The target is the acyl carrier protein AcpXL.

Target sequence: MVNRDAVMEYILSCLRETLENGPEVKPDSDLVNDLGLESIRVLDLLMKLEDEFDISIPINILLDVRTPEQLLNALIPHLEKAHGTL

Starting antibody Fv (chains numbered sequentially and prefixed H: and L:, with target residues unprefixed): VH: EVQLVESGGGLVQPGGSLRLSCAASGFTFSDYDMNWVRQAPGKGLEWVGEISSKAFSYTTHYAESVKGRFTISRDDSKNSLYLQMNSLKTEDTAVYYCARLQIIMTEDIYKLFGFDPWGQGTTVTVSS VL: DIVMTQTPLSLSVTPGQPASISCKSSQSFSKKQKKLLLNWVLQKPGQSPQRLIYELSKRASGVPDRFSGSGSGTDFTLKISRVEAEDVGVYYCMQFRSGKTFGQGTKLEIK

Here is the predicted structure of the unmutated complex.
């Protein structure tokens, strides 16, 4: 079932797995400054999201994204296009 | 024309320090994550660490074997990557390579070409 | 961290014969991860490492079409359809998914 809570939990779980032994991951954590994501980890996250939700994510949505919550909000139009209203 | 040239290798005693440099040319250095990889005599390749591009705030990561002893830095105005090695051990003896992570991320396309180029390497020998 | 395990560690091949190198990862790669995050590197005798295969199966510039890469899940393979004398060297698989790790290397020799 695709809904906001399910998508948020998936985003957070991906980040926790990637950042093994890293800082606590919260919806308002800064992806770069708090969590230390670099280019490979950003690509990996996008690929996981595209696979999980069967969507295409243009990389330019990340221009205004700093947190998992902001990422979810940026993904909603693409998720709704593919799966209908969340 | 895309080139990386390492320098600063040499003979050093255990417990000593050494600073390696990697000079880059032929590309916009500040756009790329940079990496150090080493190869002990007769052994395989071992990743040492990385420093991310300006866009990712120059975040560093290190292999466990060097964490706390090695520091990676860069100076984008000089197109240069550095490896500061402290508290050197005999097992740090290796050829040290710098490598660019060639990655392209545009609005519609992202592609990971891997490490390209590699430098020629500079030799560090740690012995008493 | 993901451990990459290569077999064999050494390979002696008659010119003109095929060769196959296996690389096994400690964690599974998804369909997209394998396409982007798996590379092969060649180090010829006395030279620096050089990119051979990127994105699982794409040949780097100047790499002959007798080289091919494939795989899925945890199992990855580099194949050389007809080994030539210039192919001698050490072949490494490499992953970018979690950390950056190499296999132990496979030394290819001509007999």
């Amino acid at each position: 079932m695709v809904n906001r809570d399910a998508v948020m939990e998936y985003i957070l779980s991906c980040l926790r797995e990637t950042l093994e032994n890293g800082p606590e991951v919260k919806p308002d954590s800064d992806l770069v400054n708090d969590l230390g994501l670099e280019s490979i980890r950003v690509l990996d996250l996008l690929m996981k999201l595209e696979d999980e939700f069967d969507i295409s994510i243009p990389i330019n949505i990340l221009l205004d994204v700093r947190t998992p919550e902001q990422l979810l909000n940026a993904l909603i139009p693409h998720l709704e296009k593919a799966h209908g209203t969340l | 024309e895309v080139q990386l040239v390492e320098s600063g290798g040499g003979l050093v005693q255990p417990g000593g320090s050494l600073r390696l440099s990697c000079a880059a040319s032929g590309f916009t250095f500040s756009d790329y994550d940079m990496n150090w990889v080493r190869q002990a005599p007769g052994k395989g390749l071992e990743w040492v660490g990385e420093i991310s591009s300006k866009a990712f705030s120059y975040t560093t990561h290190y292999a466990e074997s060097v964490k706390g002893r090695f520091t990676i830095s860069r100076d984008d105005s000089k197109n240069s990557l550095y490896l500061q090695m402290n508290s050197l051990k005999t097992e740090d003896t290796a050829v040290y390579y710098c490598a660019r992570l060639q990655i392209i991320m545009t609005e519609d396309i992202y592609k990971l070409f891997g490490f390209d180029p590699w430098g020629q390497g500079t030799t560090v020998t740690v012995s008493s | 961290d993901i451990v990459m395990t290569q077999t064999p560690l050494s390979l002696s091949v008659t010119p003109g014969q095929p060769a196959s190198i296996s690389c096994k990862s400690s964690q599974s790669f998804s369909k997209k991860q394998k396409k982007l995050l798996l590379n092969w590197v060649l180090q010829k005798p006395g030279q620096s490492p050089q990119r051979l295969i990127y994105e699982l199966s794409k040949r780097a510039s100047g790499v002959p079409d007798r080289f091919s890469g494939s795989g899925s899940g945890t199992d990855f393979t580099l194949k050389i359809s007809r080994v030539e004398a210039e192919d001698v060297g050490v072949y490494y698989c490499m992953q970018f998914r979690s950390g950056k790790t190499f296999g132990q290397g496979t030394k290819l020799e001509i007999k």

All structures and effects on binding described here come from computational prediction rather than measurement.

## Variant 1: H:106 and L:30

After swapping T to V at position H:106 and S to T at position L:30, predicted binding remains comparable. H:T106 grazes I59 and L:S30 hydrogen-bonds to D51, whereas neither replacement keeps a steady contact. The pose shifts, taking H:F56 away from E38 and toward I59 and L62, so gains may offset losses. The starting design remains the incumbent.

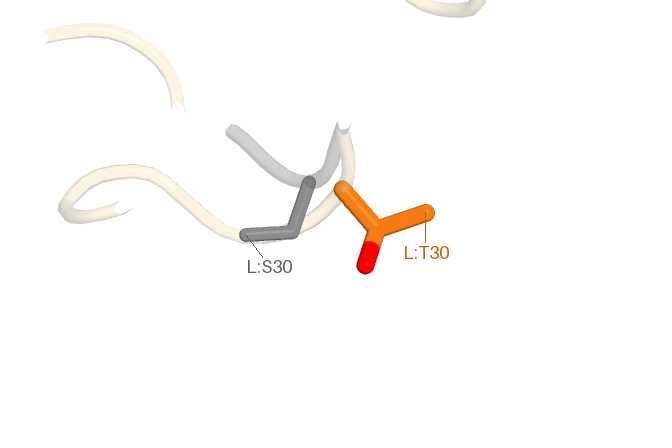
S (gray) to T (orange) at position L:30, with the old binder laid onto the new pose and no target residue (otherwise blue) near enough to draw. Only one of the repeated predictions is pictured each time, with dashes for its possible hydrogen bonds; some don't hold up in repeat predictions, and the text doesn't count them.

## Variant 2: H:103 and L:97

Introduced together, I to L at position H:103 and R to L at position L:97 greatly improve predicted binding. The H:103 side chain moves its packing from S39 to L43, a better hydrophobic match. The light-chain swap removes a positive charge near K48, and the backbones of L:L97 and L:F96 now hydrogen-bond to R41. Salt bridges also form from L:K32 to D51 and from L:K100 to E38. Better packing and relieved repulsion may both contribute, but their effects cannot be separated. This variant becomes the incumbent.

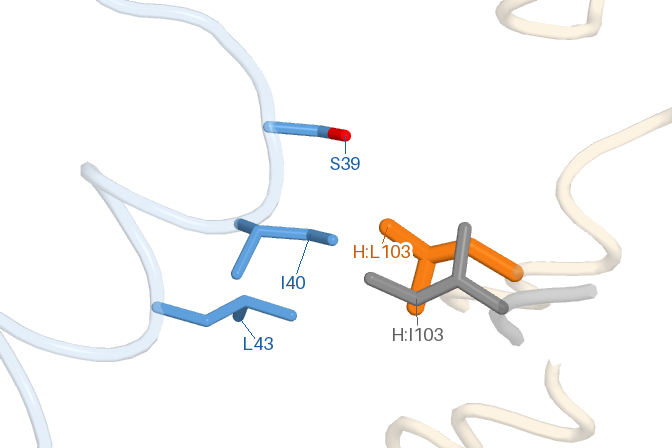
I to L at position H:103, with target residues S39, I40 and L43.

## Variant 3: L:34 and L:100

The predicted effect of K to F at position L:34 with K to Y at position L:100 is strongly unfavorable. Neither residue at L:34 engages the target steadily, while L:100 trades its salt bridge with E38 for packing against I40. Losing a countercharge for E38 is a plausible cost, although the phenylalanine could also matter. Neither swap is kept.

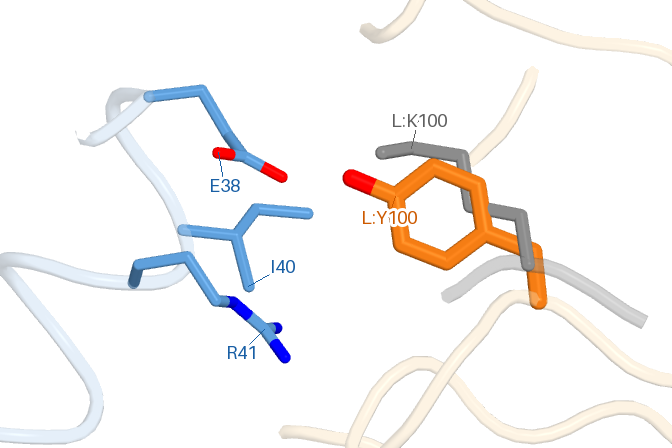
K to Y at position L:100, with target residues E38, I40 and R41.

## Variant 4: H:59

Modelled binding deteriorates sharply after T to F at position H:59. The threonine rests against G36 in a target loop, whereas the phenylalanine reaches V32 and R66 in a shifted pose. Hydrogen bonds from H:H61 to the G36 backbone and from the L:F96 backbone to R41 disappear, suggesting that the ring is too bulky for the original fit. The incumbent stands.

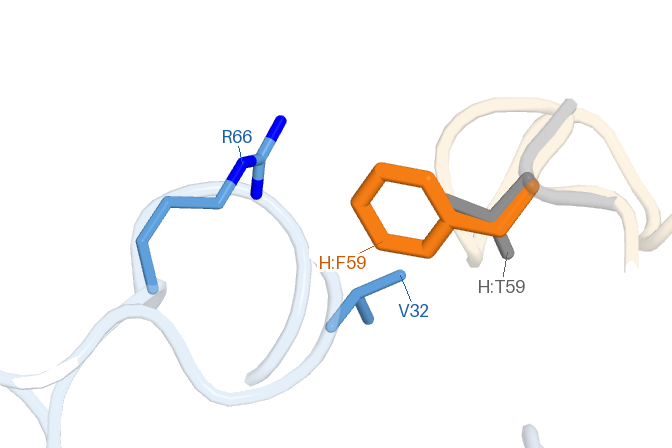
T to F at position H:59, with target residues V32 and R66 and the old binder laid onto the new pose.

## Variant 5: H:110

In the incumbent, Y to H at position H:110 is predicted to impair binding severely. Tyrosine lies against L43 and I59, but histidine retains only L43. Elsewhere, L:K32 leaves M47 and H:H61 loses its bond to G36. The smaller, more polar ring probably covers this hydrophobic surface poorly, and tyrosine is retained.

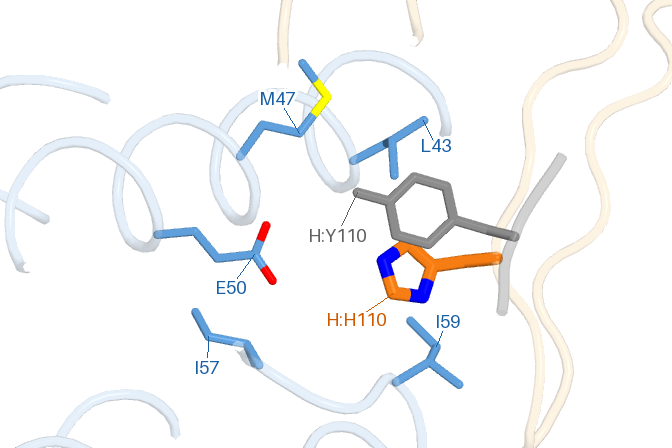
Y to H at position H:110, with target residues L43, M47, E50, I57 and I59.

## Variant 6: H:56 and L:36

Combining F to W at position H:56 with L to Q at position L:36 is unfavorable for computed binding. The tryptophan keeps the phenylalanine's contacts with S39 and V42, but not E38, and the glutamine gives up the leucine's packing against M47. Although H:Y110 now reaches M47, L:K32 loses that residue along with its salt bridges to E50 and D51. This variant alone cannot apportion the loss, and the pair is set aside.

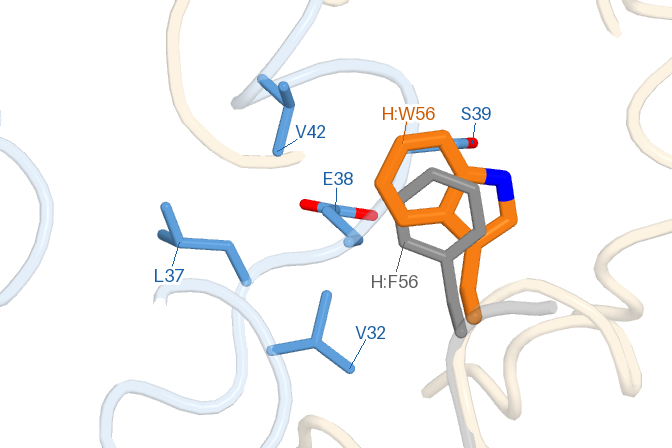
F to W at position H:56, with target residues V32, L37, E38, S39 and V42.

## Variant 7: H:110

After Y to F at position H:110, predicted binding deteriorates, though less than with histidine. Phenylalanine preserves the packing against L43 and I59 and adds L46, so the contacts do not explain the decline. The tyrosine hydrogen-bonds to E50 in the starting design, which hints at a role for its hydroxyl, but that bond is not seen in the incumbent. Tyrosine again stays.

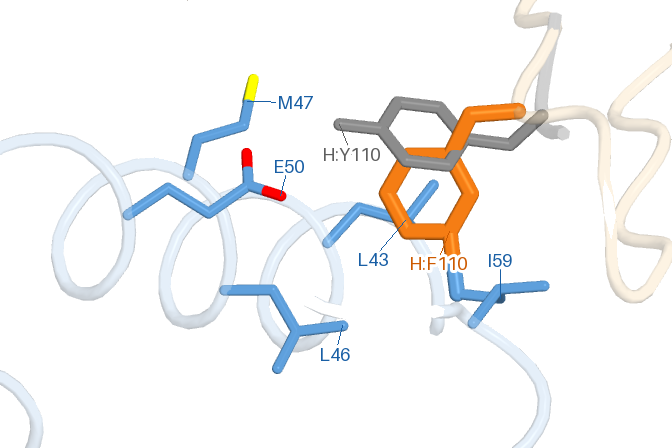
Y to F at position H:110, with target residues L43, L46, M47, E50 and I59.

## Variant 8: H:52

Introducing S to N at position H:52 impairs modelled binding. The serine has no lasting target contact, while the longer asparagine hydrogen-bonds to the S39 backbone. L:S98 gains a bond to R41, but L:F96 loses its own, and H:F56 comes off E38. The new bonds apparently fail to repay the rearrangement around them, and the swap is dropped.

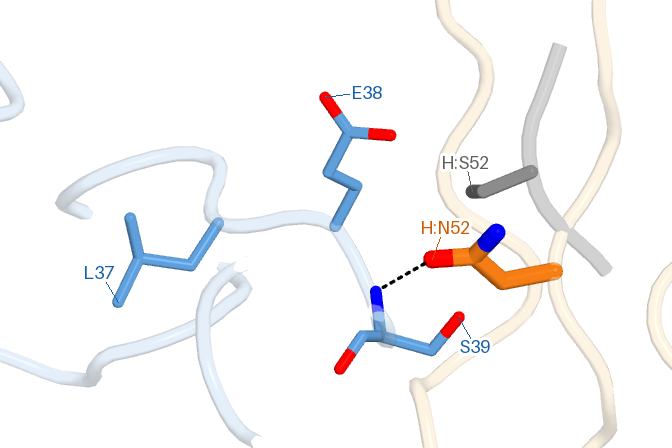
S to N at position H:52, with target residues L37, E38 and S39.

## Variant 9: H:33

The computed effect of D to R at position H:33 is highly unfavorable. The aspartate hydrogen-bonds to S39 but sits near the like-charged E38, so a positive residue might seem a natural partner. With arginine, however, no reliable pose emerges and no new contacts can be assigned. Its long side chain may simply not fit. The incumbent is unchanged.

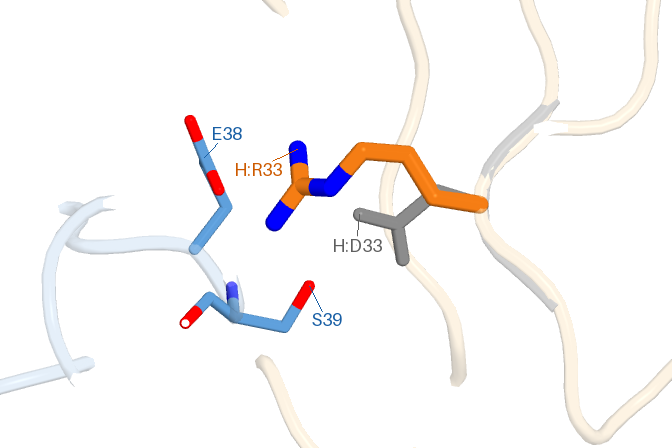
D to R at position H:33, with target residues E38 and S39 and the variant laid onto the earlier design's pose.

## Variant 10: H:56

Predicted binding improves after F to W at position H:56 alone. The larger ring keeps E38, S39 and V42 and extends to V32. This broader packing seems to outweigh the loss of the H:D33 hydrogen bond to S39 and the L:K100 salt bridge to E38. Since variant 6 differs only by its glutamine at L:36, the comparison attributes that earlier decline to the glutamine, at least in the presence of tryptophan. Variant 10 becomes the incumbent.

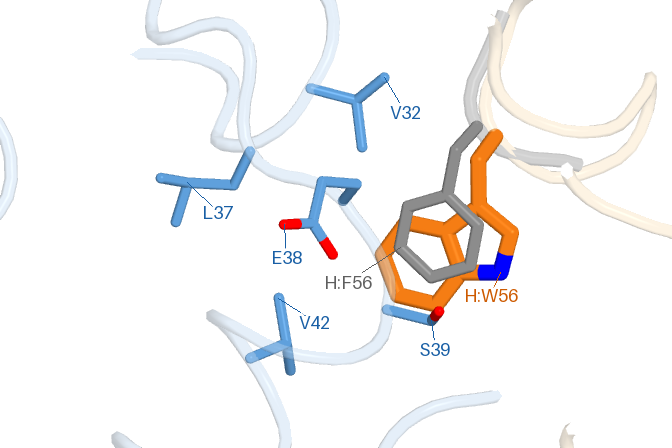
F to W at position H:56, beside target residues V32, L37, E38, S39 and V42.

## Variant 11: H:102

When introduced into the new incumbent, Q to D at position H:102 has no appreciable effect on predicted binding. Neither residue contacts the target consistently, which may be why an added charge is tolerated between the interface residues H:L101 and H:L103. The swap is not carried forward.

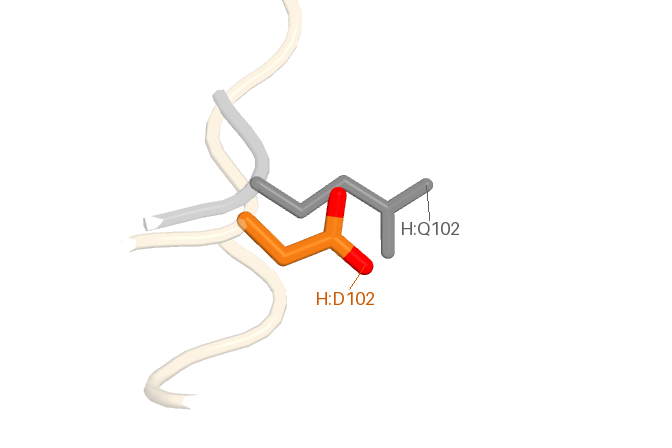
Q to D at position H:102, with no target residue near enough to draw.

## Variant 12: L:34

The swap of K to S at position L:34 is favorable for modelled binding. Neither lysine nor serine makes a stable contact with the target, so the contacts offer no explanation. Reduced charge crowding in this lysine-rich binder loop is one possibility. This variant becomes the incumbent.

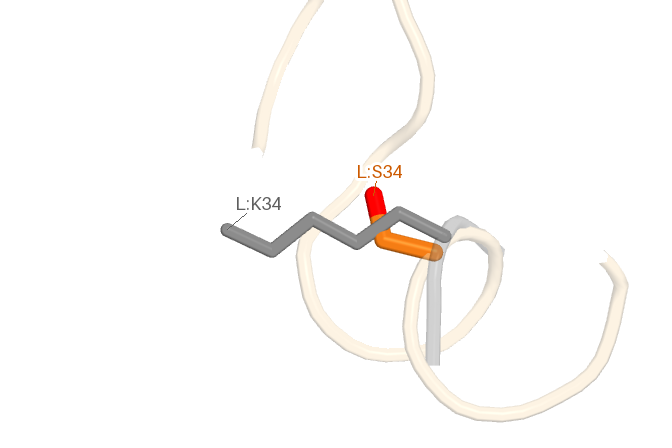
K to S at position L:34, with no target residue close enough to show.

## Variant 13: L:32

Computed binding deteriorates after K to R at position L:32. Arginine keeps the salt bridges to E50 and D51 and the contact with M47, but no longer packs against D51. H:L103 gains a contact with S39, while the backbone hydrogen bond between H:E107 and N60 is lost. Because the charge is conserved, side-chain shape probably matters here, and lysine is retained.

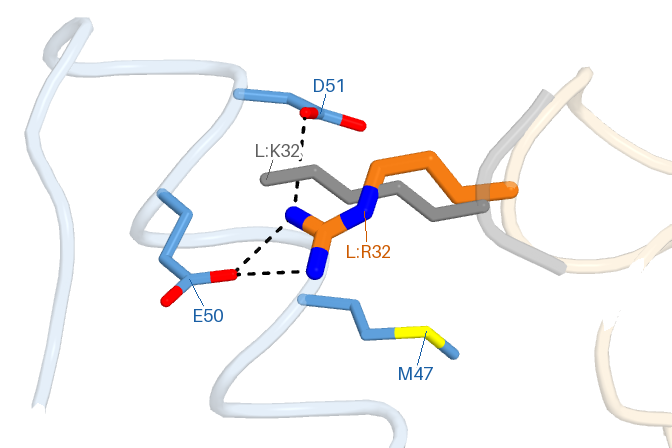
K to R at position L:32, with target residues M47, E50 and D51.

## Variant 14: H:108

Introducing D to G at position H:108 is predicted to impair binding greatly. The aspartate only brushes P58 and I59, and the glycine only I59, yet the backbone bonds from H:E107 to N60 and from L:F96 to R41 both vanish. The aspartate may therefore help to shape CDR-H3, a loop that flexible glycine could loosen. The incumbent stands.

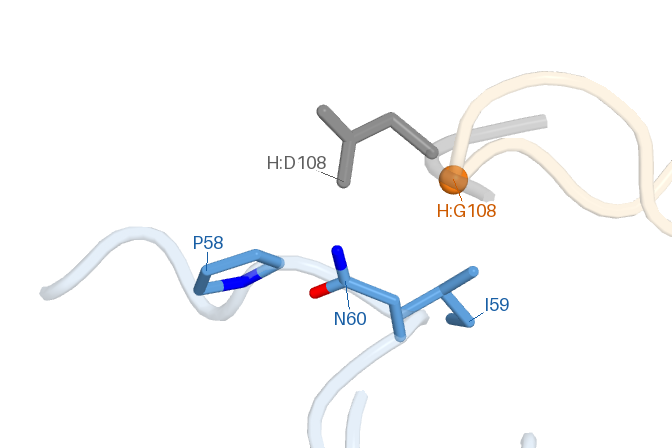
D to G at position H:108, with target residues P58, I59 and N60.

## Variant 15: H:56

The predicted effect of W to V at position H:56 is strongly unfavorable. Tryptophan spans V32, E38, S39 and V42, whereas valine reaches only V32, and H:T59 also comes away from G36. Together with variant 10, this suggests that the site rewards a broad aromatic surface. Tryptophan is kept.

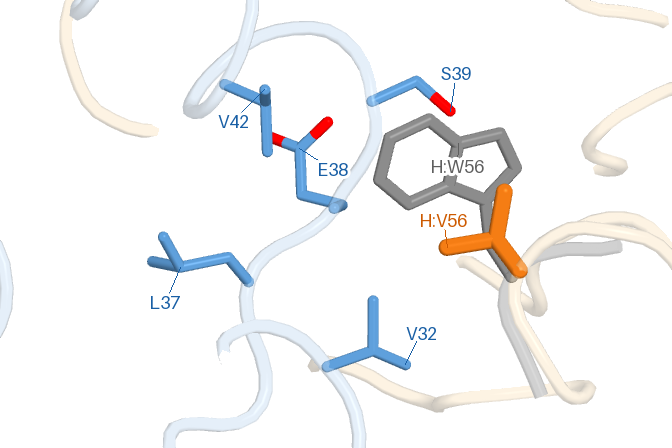
W to V at position H:56, with target residues V32, L37, E38, S39 and V42.

## The resulting design

Variant 12 ranks highest overall, with a confidently modelled interface and far better predicted binding than the start. It carries I to L at position H:103, R to L at position L:97, F to W at position H:56 and K to S at position L:34.

Final sequence: VH: EVQLVESGGGLVQPGGSLRLSCAASGFTFSDYDMNWVRQAPGKGLEWVGEISSKAWSYTTHYAESVKGRFTISRDDSKNSLYLQMNSLKTEDTAVYYCARLQLIMTEDIYKLFGFDPWGQGTTVTVSS VL: DIVMTQTPLSLSVTPGQPASISCKSSQSFSKKQSKLLLNWVLQKPGQSPQRLIYELSKRASGVPDRFSGSGSGTDFTLKISRVEAEDVGVYYCMQFLSGKTFGQGTKLEIK

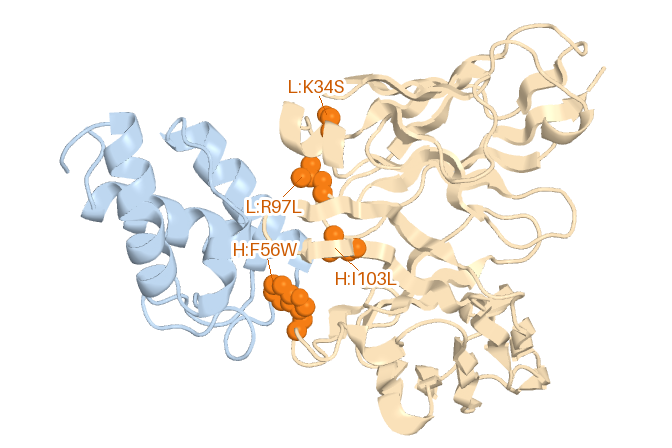
The whole final complex, with the target pale blue, the binder pale orange and the side chains that differ from the start as orange spheres.

## What the predictions favor

The predictions favor hydrophobic cover for the target's helical surface. H:L101, H:L112 and L:F96 meet I40, while H:L103, H:M105 and H:Y110 meet L43, and L:L36 meets M47. Tyrosine is preferred to phenylalanine and especially to histidine at H:110. At H:56, tryptophan best covers the patch formed by V32, E38, S39 and V42.

Around this core, they favor lysine at L:32 against E50 and D51, and a fit that preserves the backbone hydrogen bonds to R41 and N60. Serine is preferred to lysine at L:34. An uncharged residue also appears to suit L:97, where arginine lies near K48, although that swap is only assessed in a pair.

The changes to avoid, on these predictions, are larger side chains at H:33, H:52 and H:59, a small one at H:56, a polar one at L:36 and glycine at H:108. An added contact is not enough in itself, since several variants gain one and are still expected to bind less well.